# A minibinder on the helical face of a response regulator

The surface covered by this 63-residue minibinder is a patch of methionine and aromatic side chains, displayed on helices and bordered by loops and charged residues. It belongs to a Cyanophyceae response regulator with a CheY-like receiver domain and a winged-helix DNA-binding domain, though the sequence shown may represent only one domain.

Target sequence: MATKISTALIVEDVRTDLMILTSYLESLGWRVITAMNGEEALTYLSNNKPDIVFLDVVLPGRSGFEICRTIKSQTETEKIPVVMCSTKNTDMDRFWGLKQGADLYLTKPVNRHDFMDVIQKLGN

Starting binder: DNDDFDLLIRLFKKYVRDTRRNEPEDLRKAVLEIRRLPDGSERPEFEIRLADGTVMDGYIDRR

The binder's first helix lies against target Met92, Phe95, Trp96 and Lys99. Its second and third strands share this patch, and the third extends to target Ser63, Phe65 and Arg69.

All structures here are modelled, and their effects on binding are predicted rather than measured. Each trial makes one substitution in the parent sequence, the best design up to that point.

## The first helix and third strand at the aromatic patch

Arginine in place of binder Asp4 greatly decreases predicted affinity. The aspartate, in the first helix, rests against target Phe95 and forms a salt bridge with Lys99. The variant has no reliable modelled pose, plausibly because an attractive pair becomes two positive charges.

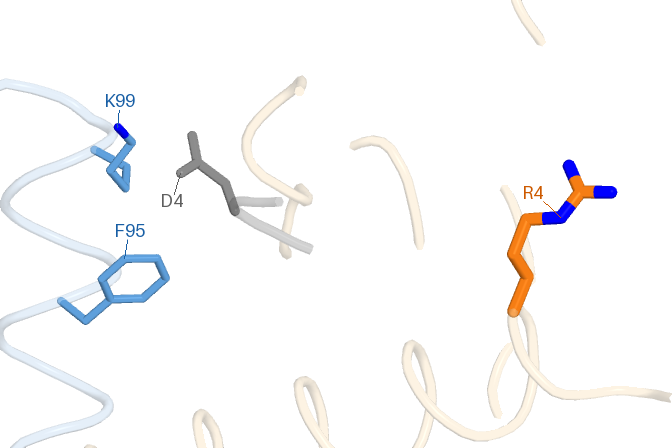
Arginine (orange) in place of Asp4 (gray), overlaid on the parent pose, with target Phe95 and Lys99 in blue. Throughout, dashed lines are the polar contacts of just the one model drawn; the text goes by what most predictions agree on, which may be fewer bonds.

Leucine in place of binder Met56 is expected to impair binding severely. From the third strand, methionine reaches among target Phe65, Met92, Asp93 and Trp96. Leucine is also hydrophobic, yet yields no dependable complex, suggesting that the site needs a longer, unbranched chain.

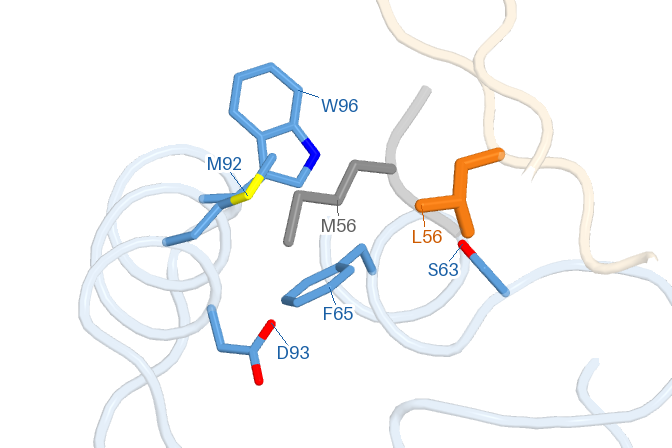
Leucine in place of Met56, overlaid on the parent pose beside target Ser63, Phe65, Met92, Asp93 and Trp96.

According to the prediction, glycine in place of Leu8 makes the binder far worse at holding the target. This leucine touches target Met92, Phe95 and Trp96, and without it the binder's placement is uncertain. Glycine presumably leaves a cavity and may also loosen the first helix.

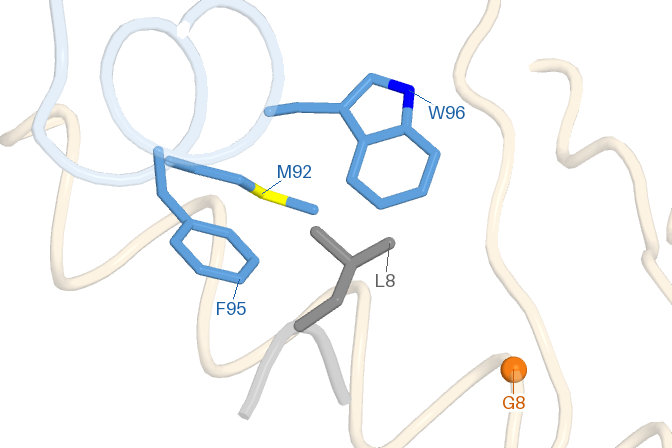
Glycine in place of Leu8, overlaid on the parent pose beside target Met92, Phe95 and Trp96.

Within the binder, glutamate in place of Met56 sharply lowers computed affinity. No convincing pose emerges. A carboxylate in the methionine's position would probably be shielded from water by target Phe65 and Trp96 and repelled by Asp93. The starting design remains the parent sequence.

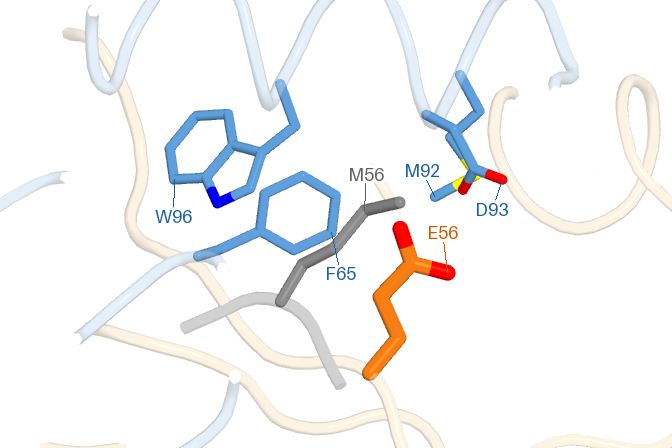
Glutamate in place of Met56, overlaid on the parent pose beside target Phe65, Met92, Asp93 and Trp96.

Lysine in place of binder Leu7 is predicted to improve binding and enters the parent sequence. Both side chains lean from the first helix onto target Phe95, so the contacts do not explain the gain. Lysine may preserve the packing with its hydrocarbon stem while offering its charged tip to water.

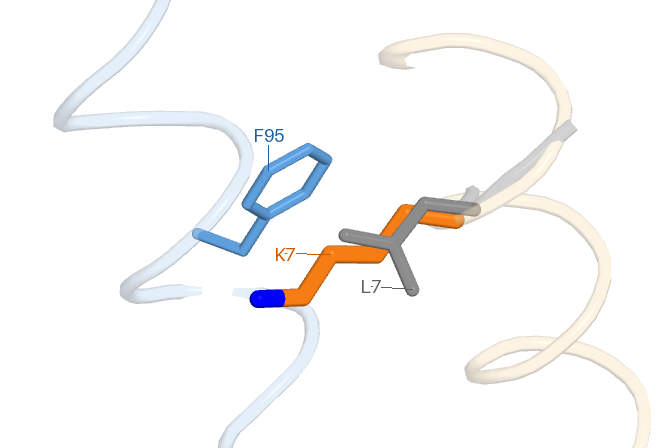
Lysine in place of Leu7, beside target Phe95.

## The charged rim and the hydrophobic centre

Lysine in place of Asp57 leaves the binder much less able to hold the target in the prediction. This third-strand aspartate makes a salt bridge and a backbone hydrogen bond with target Arg69, while lying near Glu66. Lysine might suit that glutamate, but the variant cannot be placed reliably, suggesting that Arg69 matters more.

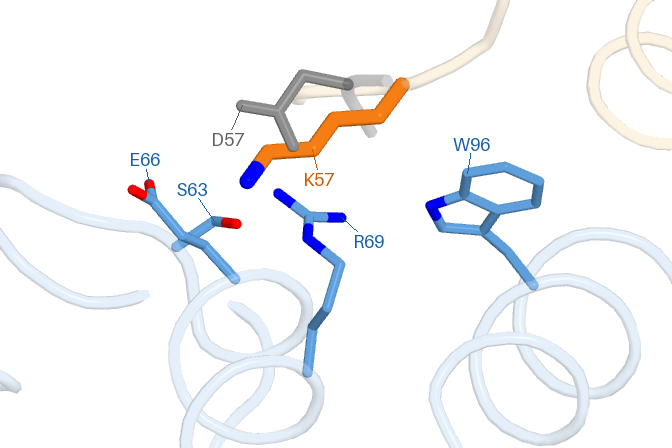
Lysine in place of Asp57, overlaid on the parent pose beside target Ser63, Glu66, Arg69 and Trp96.

Glutamine in place of binder Phe46 greatly reduces modelled affinity. The phenylalanine projects from the second strand against target Trp96. A flexible polar amide is probably a poor replacement for ring-to-ring packing, and the variant's pose is unresolved.

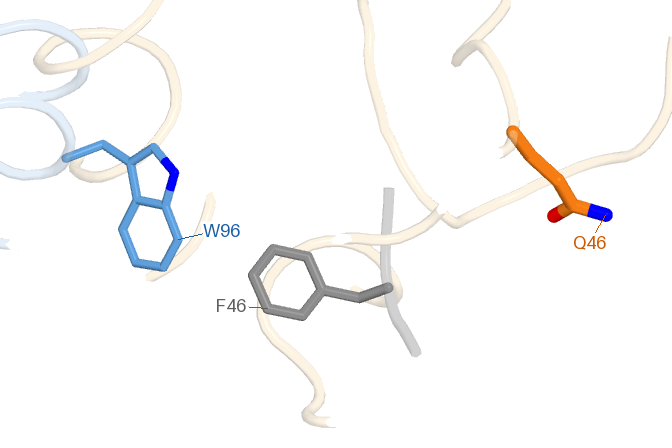
Glutamine in place of Phe46, overlaid on the parent pose beside target Trp96.

Valine in place of binder Leu11 is expected to weaken binding greatly. Leucine meets target Asp91, Met92 and Phe95, whereas valine gives no trustworthy arrangement. Its branching next to the backbone may suit the first helix or the local packing poorly.

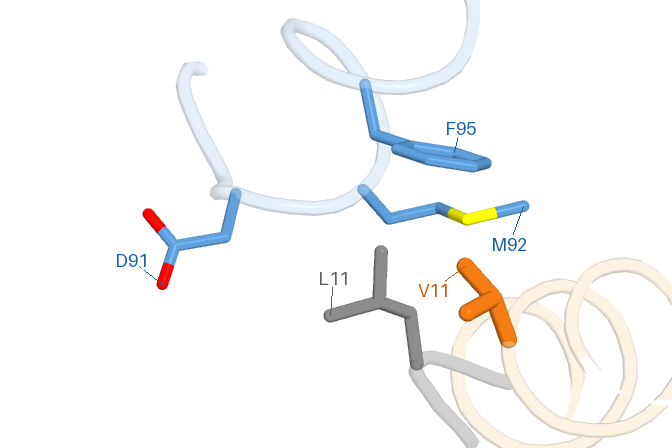
Valine in place of Leu11, beside target Asp91, Met92 and Phe95.

By the prediction, tyrosine in place of Asp57 gives the binder a far poorer hold. The complex is again ill defined. A bulky neutral ring cannot form the salt bridge to target Arg69, a loss shared with lysine that may explain both results.

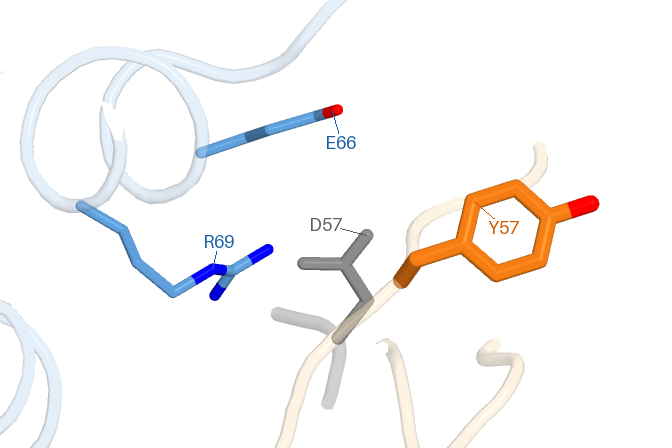
Tyrosine in place of Asp57, overlaid on the parent pose beside target Glu66 and Arg69.

## The target's bordering loops

Within the binder, methionine in place of Asp52 decreases predicted affinity. The loop aspartate only grazes target Val58 and Lys88. Methionine settles against target Thr87, but binder Asp4 loses its packing with Phe95, and the new contact apparently does not compensate.

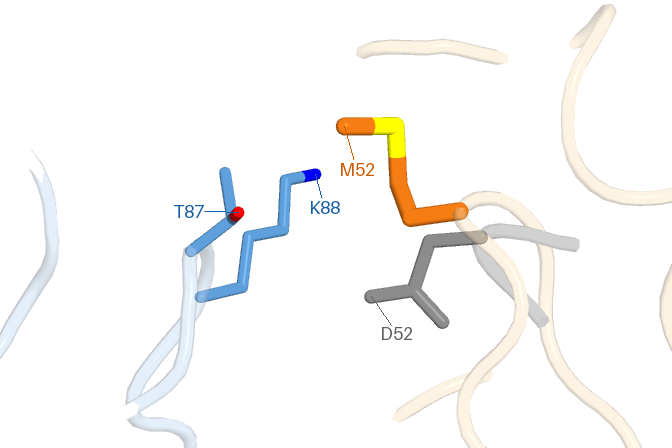
Methionine in place of Asp52, beside target Thr87 and Lys88.

Isoleucine in place of binder Val55 makes little difference to computed binding. The third strand's backbone hydrogen bond to target Ser63 gives way to glancing contacts with Ser63 and Phe65, while binder Thr54 gains packing against Phe65. These changes may cancel, and the parent sequence keeps valine.

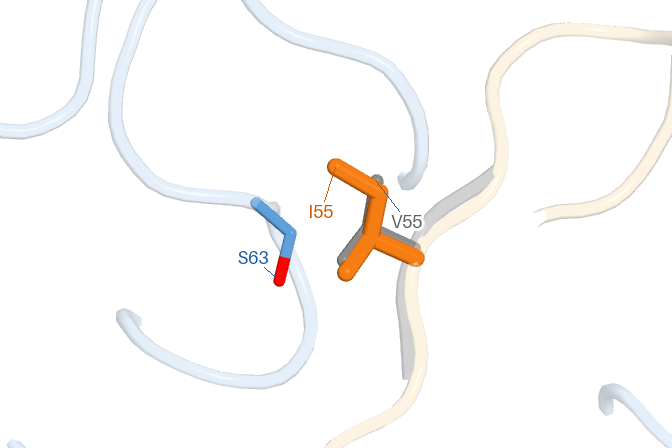
Isoleucine in place of Val55, beside target Ser63.

## Around target Met92

According to the prediction, leucine in place of Phe12 makes the binder much worse at holding the target. The first-helix ring lies against target Met92, and the smaller leucine yields no credible pose. Aromatic rings pair well with methionine, and this one may also support the binder's fold.

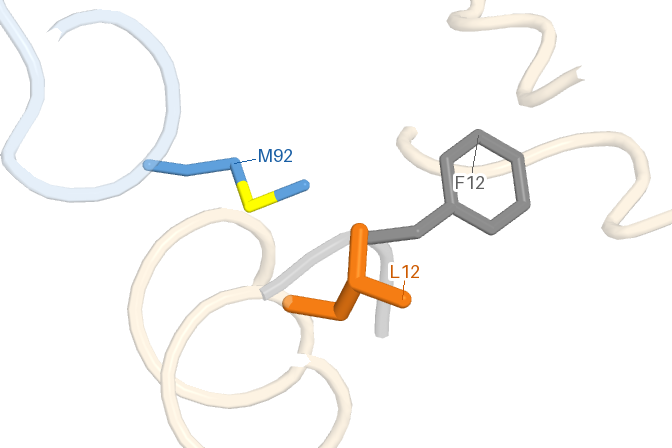
Leucine in place of Phe12, beside target Met92.

Glutamate in place of binder Leu50 increases predicted affinity and is carried forward. This second-strand position trades contact with target Met92 for packing and a salt bridge with Lys88. Elsewhere, binder Tyr15, Phe46 and Ile60 gain contacts with target Thr90, Met92 and Phe95, respectively. Binder Leu8 parts from Trp96 and Phe12 from Met92, while Asp57 loses its backbone hydrogen bond to Arg69. The gain may reflect this wider adjustment as well as the new charge pair.

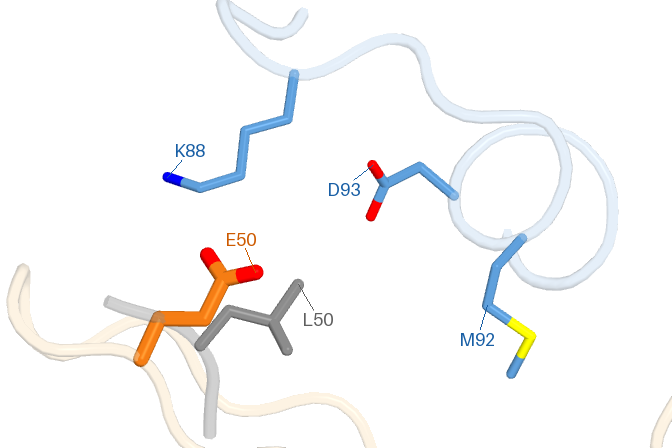
Glutamate in place of Leu50, beside target Lys88, Met92 and Asp93.

Arginine in place of the binder's new Glu50 is expected to improve binding further, and it joins the parent sequence. Arginine still lies along target Lys88 but makes its salt bridge with Asp93, and binder Asp52 gains a hydrogen bond to target Thr87. With partners of both signs nearby, this position seems to favor a long charged side chain over leucine.

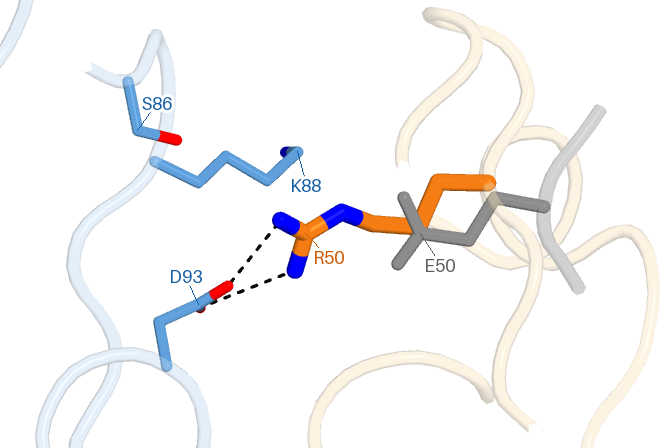
Arginine in place of Glu50, beside target Ser86, Lys88 and Asp93.

## The binder's second strand and first helix

Alanine in place of Pro44 gives the binder a better predicted hold and is retained. Neither residue touches the target steadily, so contacts offer no explanation. Alanine restores a backbone amide hydrogen and may make the second strand more regular.

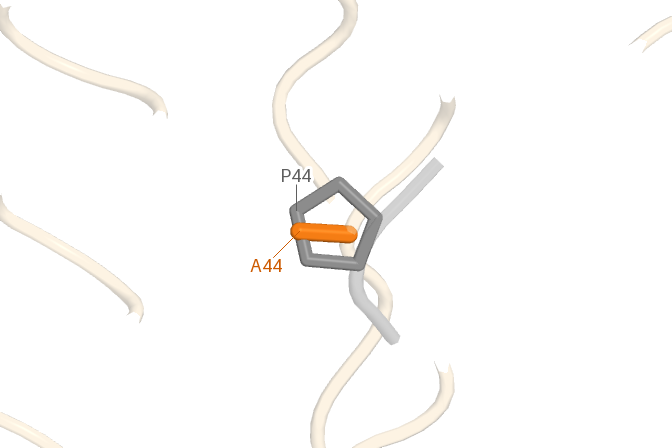
Alanine in place of Pro44, with no target residue near enough to be drawn.

Within the binder, asparagine in place of Leu11 leaves predicted affinity about the same, and leucine stays. Asparagine keeps the contact with target Met92 but loses Asp91 and Phe95. The earlier valine result may therefore reflect shape more than lost hydrophobic contact, although the two trials have different parent sequences.

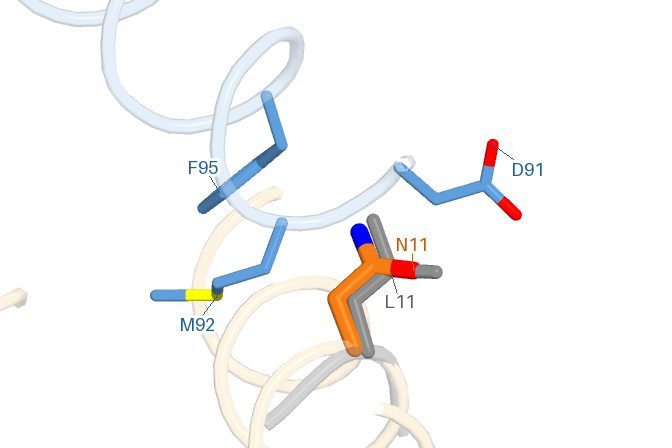
Asparagine in place of Leu11, beside target Asp91, Met92 and Phe95.

## The assembled interface

The best design carries Lys7, Ala44 and Arg50, and is predicted to bind far better than the starting design, with a confidently modelled interface.

Final binder: DNDDFDKLIRLFKKYVRDTRRNEPEDLRKAVLEIRRLPDGSERAEFEIRRADGTVMDGYIDRR

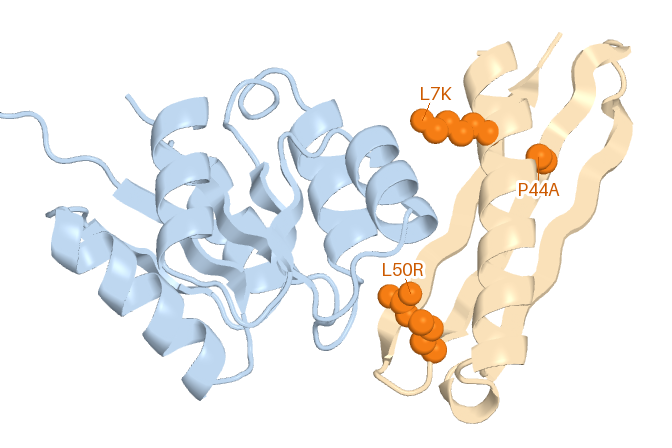
The final complex, with the target pale blue, the binder pale orange and the side chains that differ from the start as orange spheres.

The predictions favor a binder that covers target Phe65, Met92, Phe95 and Trp96 with well-fitted hydrophobic side chains: leucine at 8, an aromatic ring at 46 and flexible methionine at 56, supported by Leu11, Tyr15, Ile48 and Ile60. Around this centre they favor complementary polar groups. Binder Asp4 pairs with target Lys99, Arg50 with Asp93, and Asp52 with Thr87, while binder Glu23 and Asp26 meet target Lys88. Lysine is preferred to leucine at binder position 7, and alanine to proline at 44.

The predictions disfavor reversing the charge at binder position 4, removing the side chain at 8, and introducing valine at 11, glutamine at 46, methionine at 52, or leucine or glutamate at 56. They also support keeping Phe12 and Asp57, although both are tested only in an earlier parent sequence and neither is among the final design's main contacts.